We begin with a 67-residue helical minibinder set against a DUF4476 domain-containing protein from Flavobacteriaceae.

The target sequence is MKILLFLFISVFSFKTSPVVEEVRNQFPEISSEEQADNFIEQLTKDASAEAKSYIAAMNFMKSRFVKNPFTKLKYFKIGKKELDAVILNNPKNIEMRYIRYLMQKQIPGFLNYSDNIEEDFKLLSTQLVESNYNNTFKLKIINNMLLVSNLTDNEKEILTKLETNI

The starting binder is MSRRRRRLYRRFRRELREFFSDQDEEDLLEMFENAGSSEENAEEFVREFLPPEFREPLRRILREYRR

The two are predicted to dock like this:
Amino acid sequence: MKILLFLFISVFSFKTSPVVEEVRNQFPEISSEEQADNFIEQLTKDASAEAKSYIAAMNFMKSRFVKNPFTKLKYFKIGKKELDAVILNNPKNIEMRYIRYLMQKQIPGFLNYSDNIEEDFKLLSTQLVESNYNNTFKLKIINNMLLVSNLTDNEKEILTKLETNI
Amino acid sequence: MSRRRRRLYRRFRRELREFFSDQDEEDLLEMFENAGSSEENAEEFVREFLPPEFREPLRRILREYRR
């Protein structure tokens, strides 16, 4: 009885849903508004906080595929509201801080969404290596952060060192 | 907002009229003020948010805003 209860709790604690896993592997490579909308539809069926964070990411990324500057701004505001809310409710979640870091590094400066870059980078650089994520995902996170075009020399040095420790 | 900046805002608004409705007015003003706050912000706005034919007219307005 006690062994069965412990095993039951372990099974519930460790599984990422198939849709979150798929989006996790695809992110940040989204090629159309339709692809982003298809992921949002699937993710909406998942109750997890991780699903909510990727819905936010998809809304941010939709702005690249529309012409109207006010539609771009609306997608930005939806993504910001959703991501900030899910991080507020899950402040220690490494994956959500990684998503926010990538979004804030890539969002144009006139939108004033850059306040968390340093704090999210510090959490990632100090906690990712010892986290419970598998090593393939840890390397994916580091590699995606290394692809940011406005990476500082200090950020690049830290991330390169971090990669050797995975 | 100054009288000069209010005139520039009206030109900015007129150039973008085909893209927004009256309910977007608060967003339009915010966009104007943020994009006008620096040369870097103005260039990011023009390059990232505007179709090509709107870029030079809006760049000129935002440059005047900074003077």

The binder lies across two neighboring patches of the target. Around the target's Pro69, Phe70 and Leu73, it places Phe19, Phe20, Leu28 and Met31. Around the target's Phe110, it places Asn34, Asn41, Glu44 and Phe45. Binder Phe49 spans both patches, while Asp27 and Glu30 pair with the target's Lys77.

All the structures and binding effects here are computational estimates, which experiments would have to confirm. Each candidate is compared with its parent, the best design so far. Residues we meet below position 67 are the binder's, and the rest are the target's.

## Candidate 1: D27E

Asp27, in the binder's second helix, rests on Leu73 and forms a salt bridge with Lys77. With D27E, predicted binding is reduced. Glutamate keeps both interactions and also packs against Lys77, so the contacts don't explain the loss. The longer chain may simply cost more to hold still.

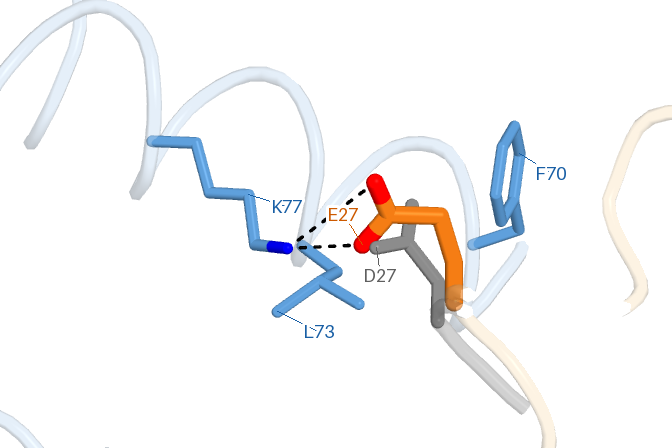
D27E near target Phe70, Leu73 and Lys77, with the old side chain gray, the new one orange and target residues blue. Dashes in these pictures mark polar contacts in a single prediction; a bond that most other predictions lack is treated as absent in the text.

## Candidate 2: F19L+D27N

Phe19 lies in a binder loop against Asn68, Pro69 and Phe70, with a backbone hydrogen bond to Asn68. Here it changes together with Asp27, the partner of Lys77. The pair is predicted to be very damaging. Leucine keeps the hydrogen bond but stops packing on Asn68, and asparagine turns the salt bridge into a neutral hydrogen bond. Either change could be responsible.

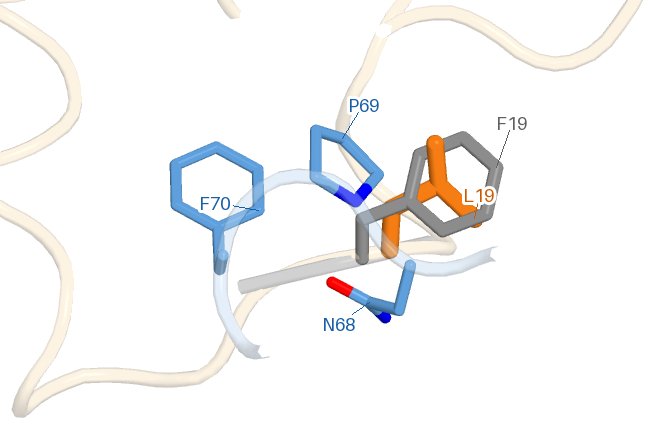
F19L beside target Asn68, Pro69 and Phe70.

## Candidate 3: A35V

Ala35, in the second helix, only grazes the target's Phe110. A35V is expected to hurt considerably. Valine does pack on Phe110, as does Glu44 now, but the Phe19 hydrogen bond, the Glu30 salt bridge and Met31's contact with Leu73 all disappear. The branched side chain may nudge the binder away from the other patch.

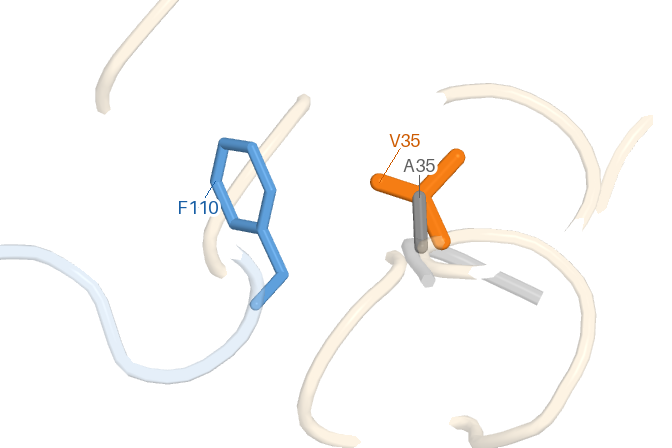
A35V next to target Phe110.

## Candidate 4: F45K+F49Y

In the third helix, Phe45 sits on Phe110, and Phe49 reaches Pro69, Lys72, Leu73, Phe110 and Leu111. This candidate scores far below the parent, and no reliable binding arrangement emerges. A charge and a hydroxyl are probably costly in so nonpolar a spot, though we cannot separate their effects.

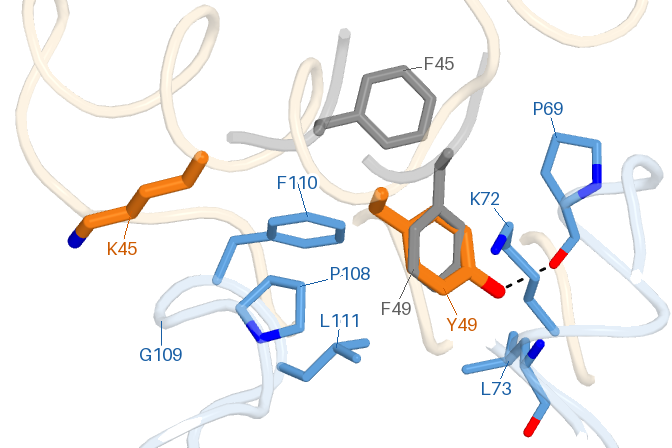
F45K+F49Y with target Pro69, Lys72, Leu73, Phe110 and Leu111.

## Candidate 5: N41Y

Asn41, also in the third helix, packs on Phe110 and hydrogen-bonds to its backbone. N41Y is predicted to destabilize the complex severely. The binder cannot be placed with confidence, leaving no contacts to interpret. Plausibly, a bulky ring cannot reproduce the short amide's bond to the backbone.

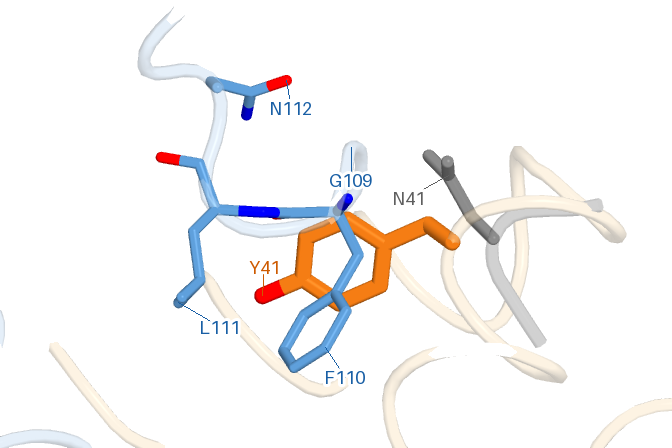
N41Y, overlaid on the parent's pose, near target Gly109, Phe110, Leu111 and Asn112.

## Candidate 6: F19S

We return to Phe19 and its seat on Asn68, Pro69 and Phe70. With F19S, predicted binding is greatly reduced. Serine merely brushes Asn68 and Phe70. Although Asp27 gains packing on Lys77 and Met31 on Phe110, contacts with Phe70 and Leu73 are lost elsewhere, along with the Glu30 salt bridge. The ring's broad surface seems to help seat this loop.

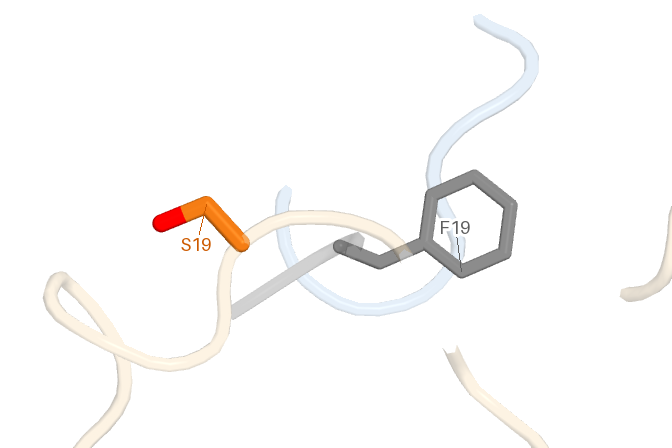
F19S, with the parent binder overlaid on the new pose and no target residue near enough to draw.

## Candidate 7: A35S+N41S

Ala35 lightly touches Phe110, and Asn41 bonds to that residue's backbone. Making both serine is predicted to be highly damaging, and the binder's position becomes uncertain. Serine may be too short to stand in for Asn41, but the polar change at position 35 could matter too.

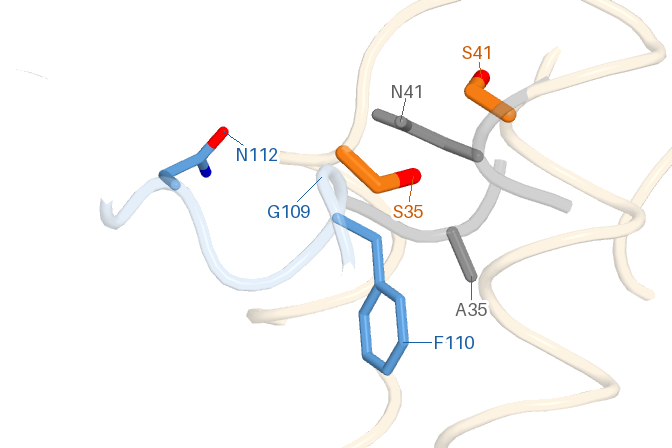
A35S+N41S, overlaid on the parent's pose, near target Gly109, Phe110 and Asn112.

## Candidate 8: F19M+D27Y

These mutations replace the ring against Pro69 and Phe70 and the acid facing Lys77. Together they are expected to hurt badly, and they yield no dependable model of the complex. Methionine lacks the flat aromatic face and tyrosine lacks the negative charge, so both are suspects.

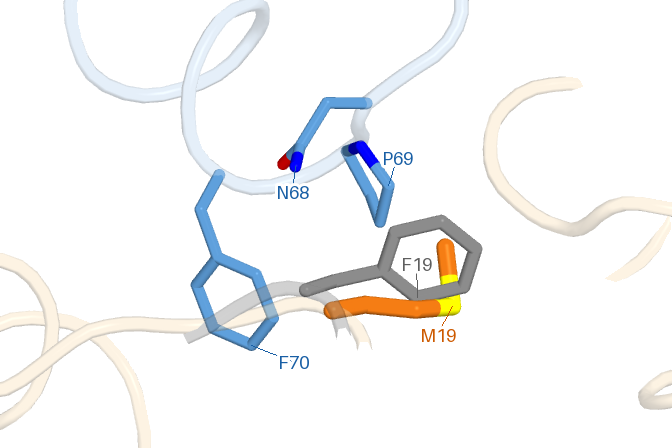
F19M with target Asn68, Pro69 and Phe70.

## Candidate 9: L28F+P51S

Leu28 packs on Phe70 from the second helix, while Pro51, in a loop, just skims Lys67. The candidate scores well below the parent, without a trustworthy pose. Phenylalanine might crowd Phe70, or losing proline might loosen the loop.

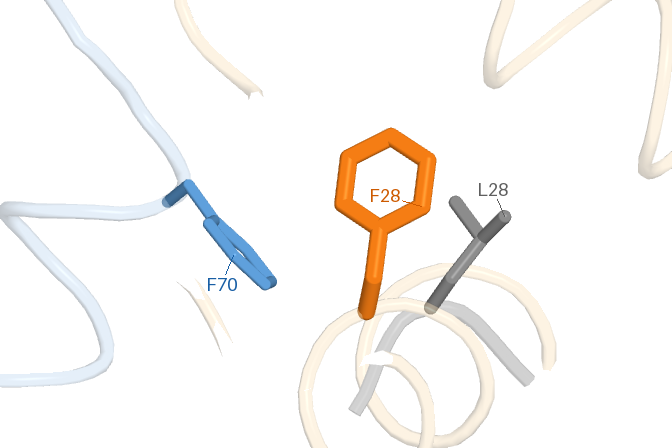
L28F beside target Phe70.

## Candidate 10: F20Y+E30I

Phe20 leans on Phe70 from the loop, and Glu30 forms a salt bridge with Lys77. This combination is predicted to be advantageous, and it becomes the parent. Tyrosine keeps the packing on Phe70, while isoleucine makes no lasting contact with the target. The Glu30 salt bridge therefore looks dispensable, but the contacts show neither why the pair helps nor which mutation matters.

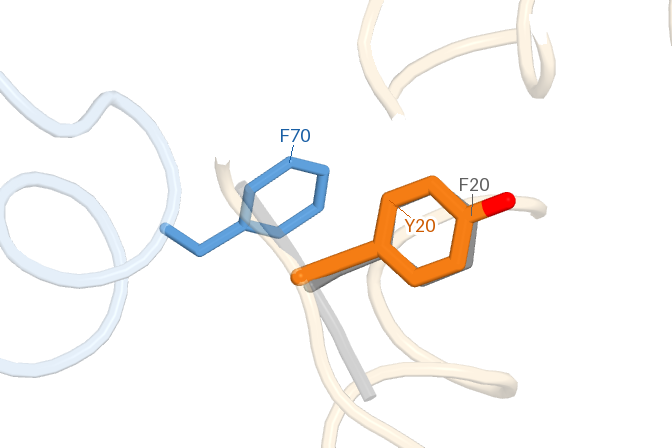
F20Y beside target Phe70.

## Candidate 11: M31L+N34G

In the second helix, Met31 covers Phe70 and Leu73, and Asn34 packs on Phe110 while bonding to its backbone. Predicted binding is essentially unchanged, so we keep the parent. Leucine takes over methionine's contacts, glycine hardly reaches Phe110, and Asp27 picks up Phe70. Better packing at one patch may offset the loss at the other.

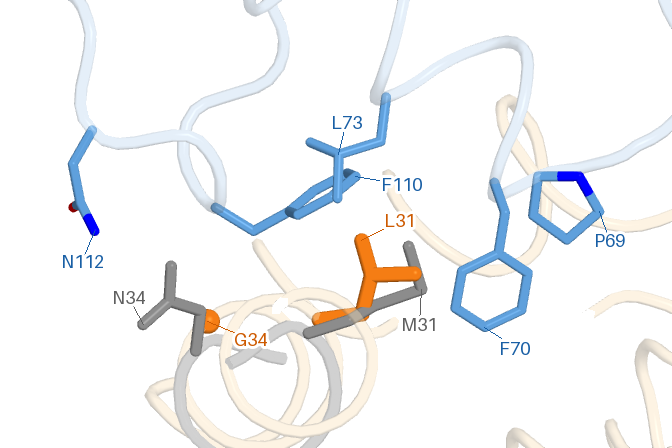
M31L+N34G among target Pro69, Phe70, Leu73, Phe110 and Asn112.

## Candidate 12: F19E+E48M

Here the Phe19 ring on Pro69 and Phe70 is replaced along with Glu48, which rests on Pro108 from the third helix. The pair is predicted to destabilize the complex strongly. Methionine extends to Lys72 and Phe110 as well as Pro108, but Glu19 has no steady partner. Tyr20 moves onto Pro69, and Phe49 loses Lys72 and Leu73. Trading the ring for a charge is a likely cost, though neither mutation is isolated.

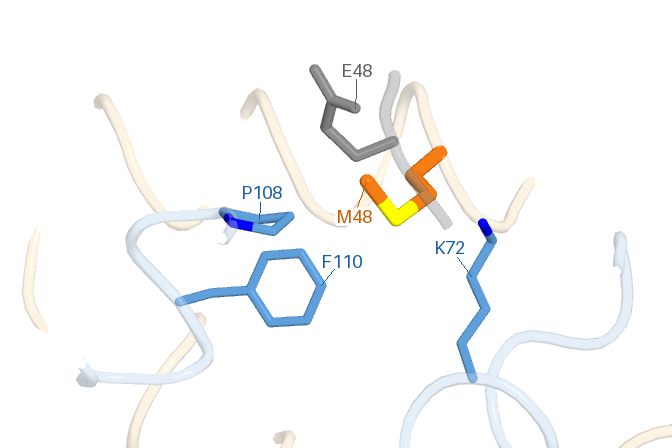
E48M with target Lys72, Pro108 and Phe110.

## Candidate 13: F45Y+E53K

Phe45 packs on Phe110, whereas Glu53, in the fourth helix, has no regular target contact. Predicted binding is sharply reduced. Tyrosine still meets Phe110 and lysine stays clear of the target, so the contacts offer no explanation. A buried hydroxyl or the reversed charge could be at fault.

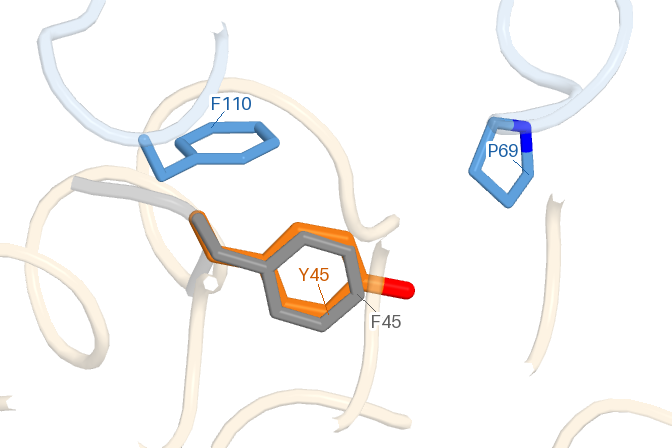
F45Y near target Pro69 and Phe110.

## Candidate 14: F19R+N41Y

Phe19 holds the Asn68 to Phe70 stretch, and Asn41 bonds to the Phe110 backbone. This candidate scores below the parent. Arginine finds no stable contact, and Tyr20 steps in against Asn68 and Pro69. Tyr41 packs on Gly109 and Phe110 without the hydrogen bond, and Glu48 leaves Pro108. A tyrosine can thus fit at position 41 in this setting, but the new packing apparently falls short of what is lost.

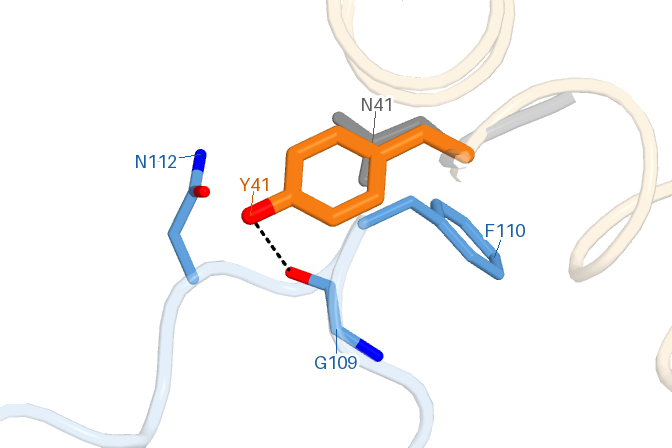
N41Y with target Gly109, Phe110 and Asn112.

## Candidate 15: L28Q

Leu28 is one of the side chains surrounding Phe70. L28Q is predicted to stabilize the complex, and we carry it forward. Glutamine still packs on Phe70, and Ser21 joins it there as Tyr20 and Asp24 withdraw. Asp27 gains packing on Lys77 and Met31 reaches Phe110, while Phe19 loses its backbone hydrogen bond. Perhaps a flexible chain with a polar tip suits this spot and lets the neighboring loop settle differently.

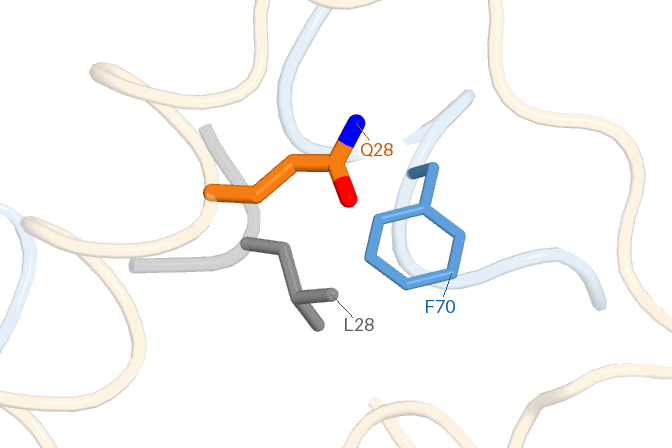
L28Q beside target Phe70.

## Candidate 16: N34G

Asn34 grips Phe110 through packing and a bond to its backbone. On the present parent, N34G alone is predicted to be very damaging. Glycine scarcely touches Phe110, and Met31 loses that residue too. Ser21 leaves Phe70, although Tyr20 returns to it and the Phe19 hydrogen bond reappears. A weaker hold on Phe110 is the likely cause. The same mutation was tolerated in candidate 11, so either Leu31 or the earlier Leu28 background may have cushioned it.

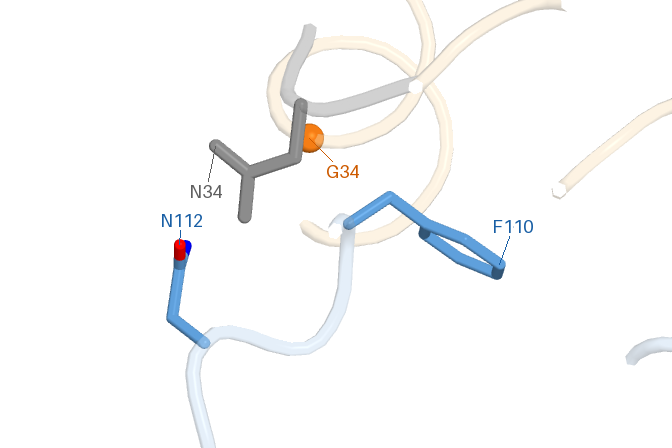
N34G near target Phe110 and Asn112.

## Candidate 17: F49V

Phe49 bridges the patches, from Pro69, Lys72 and Leu73 across to Phe110 and Leu111. F49V is expected to hurt a great deal. Valine reaches only Pro69, the binder shifts, and Phe19 comes off the target as Tyr20 moves onto Asn68 and Pro69. Since valine is also nonpolar, the ring's size and shape probably matter.

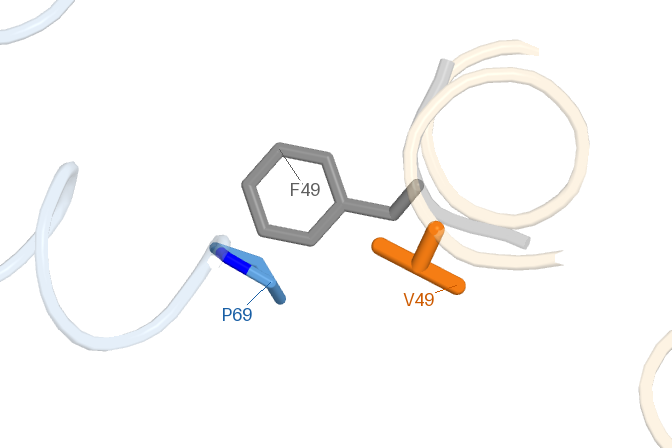
F49V near target Pro69, with the parent binder overlaid on the new pose.

## The resulting design

The best design is candidate 15, carrying F20Y+L28Q+E30I.

Its sequence is MSRRRRRLYRRFRRELREFYSDQDEEDQLIMFENAGSSEENAEEFVREFLPPEFREPLRRILREYRR

Its predicted binding is greatly improved over the start, and its interface is modelled with confidence. In this final model, Leu16 also meets Phe70, Tyr20 makes a backbone hydrogen bond to Asn68, and Asp22 forms a salt bridge with Lys74.

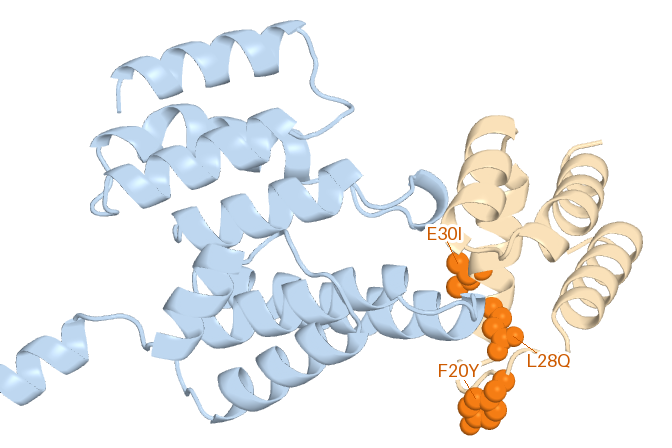
The final complex, with the target pale blue, the binder pale orange and the side chains that differ from the start as orange spheres.

So what does this target want? The predictions favor a binder that covers Phe70 and Phe110 at once. Phenylalanine at binder position 49 ties the patches together, and phenylalanine at 19 covers Pro69 and Phe70. Phe45 is also worth keeping, although it was only changed in pairs. Along the target's Gly109 and Phe110 backbone, the predictions favor polar side chains, namely Asn34, Asn41 and Glu44, with a small alanine nearby at 35.

Around Phe70, they favor a nonpolar chain at 31 and glutamine over leucine at 28. Lys77 is best met by aspartate at 27, and the acid at 30 can go, at least alongside Tyr20. The changes to avoid are shrinking the rings at 19 and 49, adding bulk at 35 or 41, and removing the amide at 34 without compensation.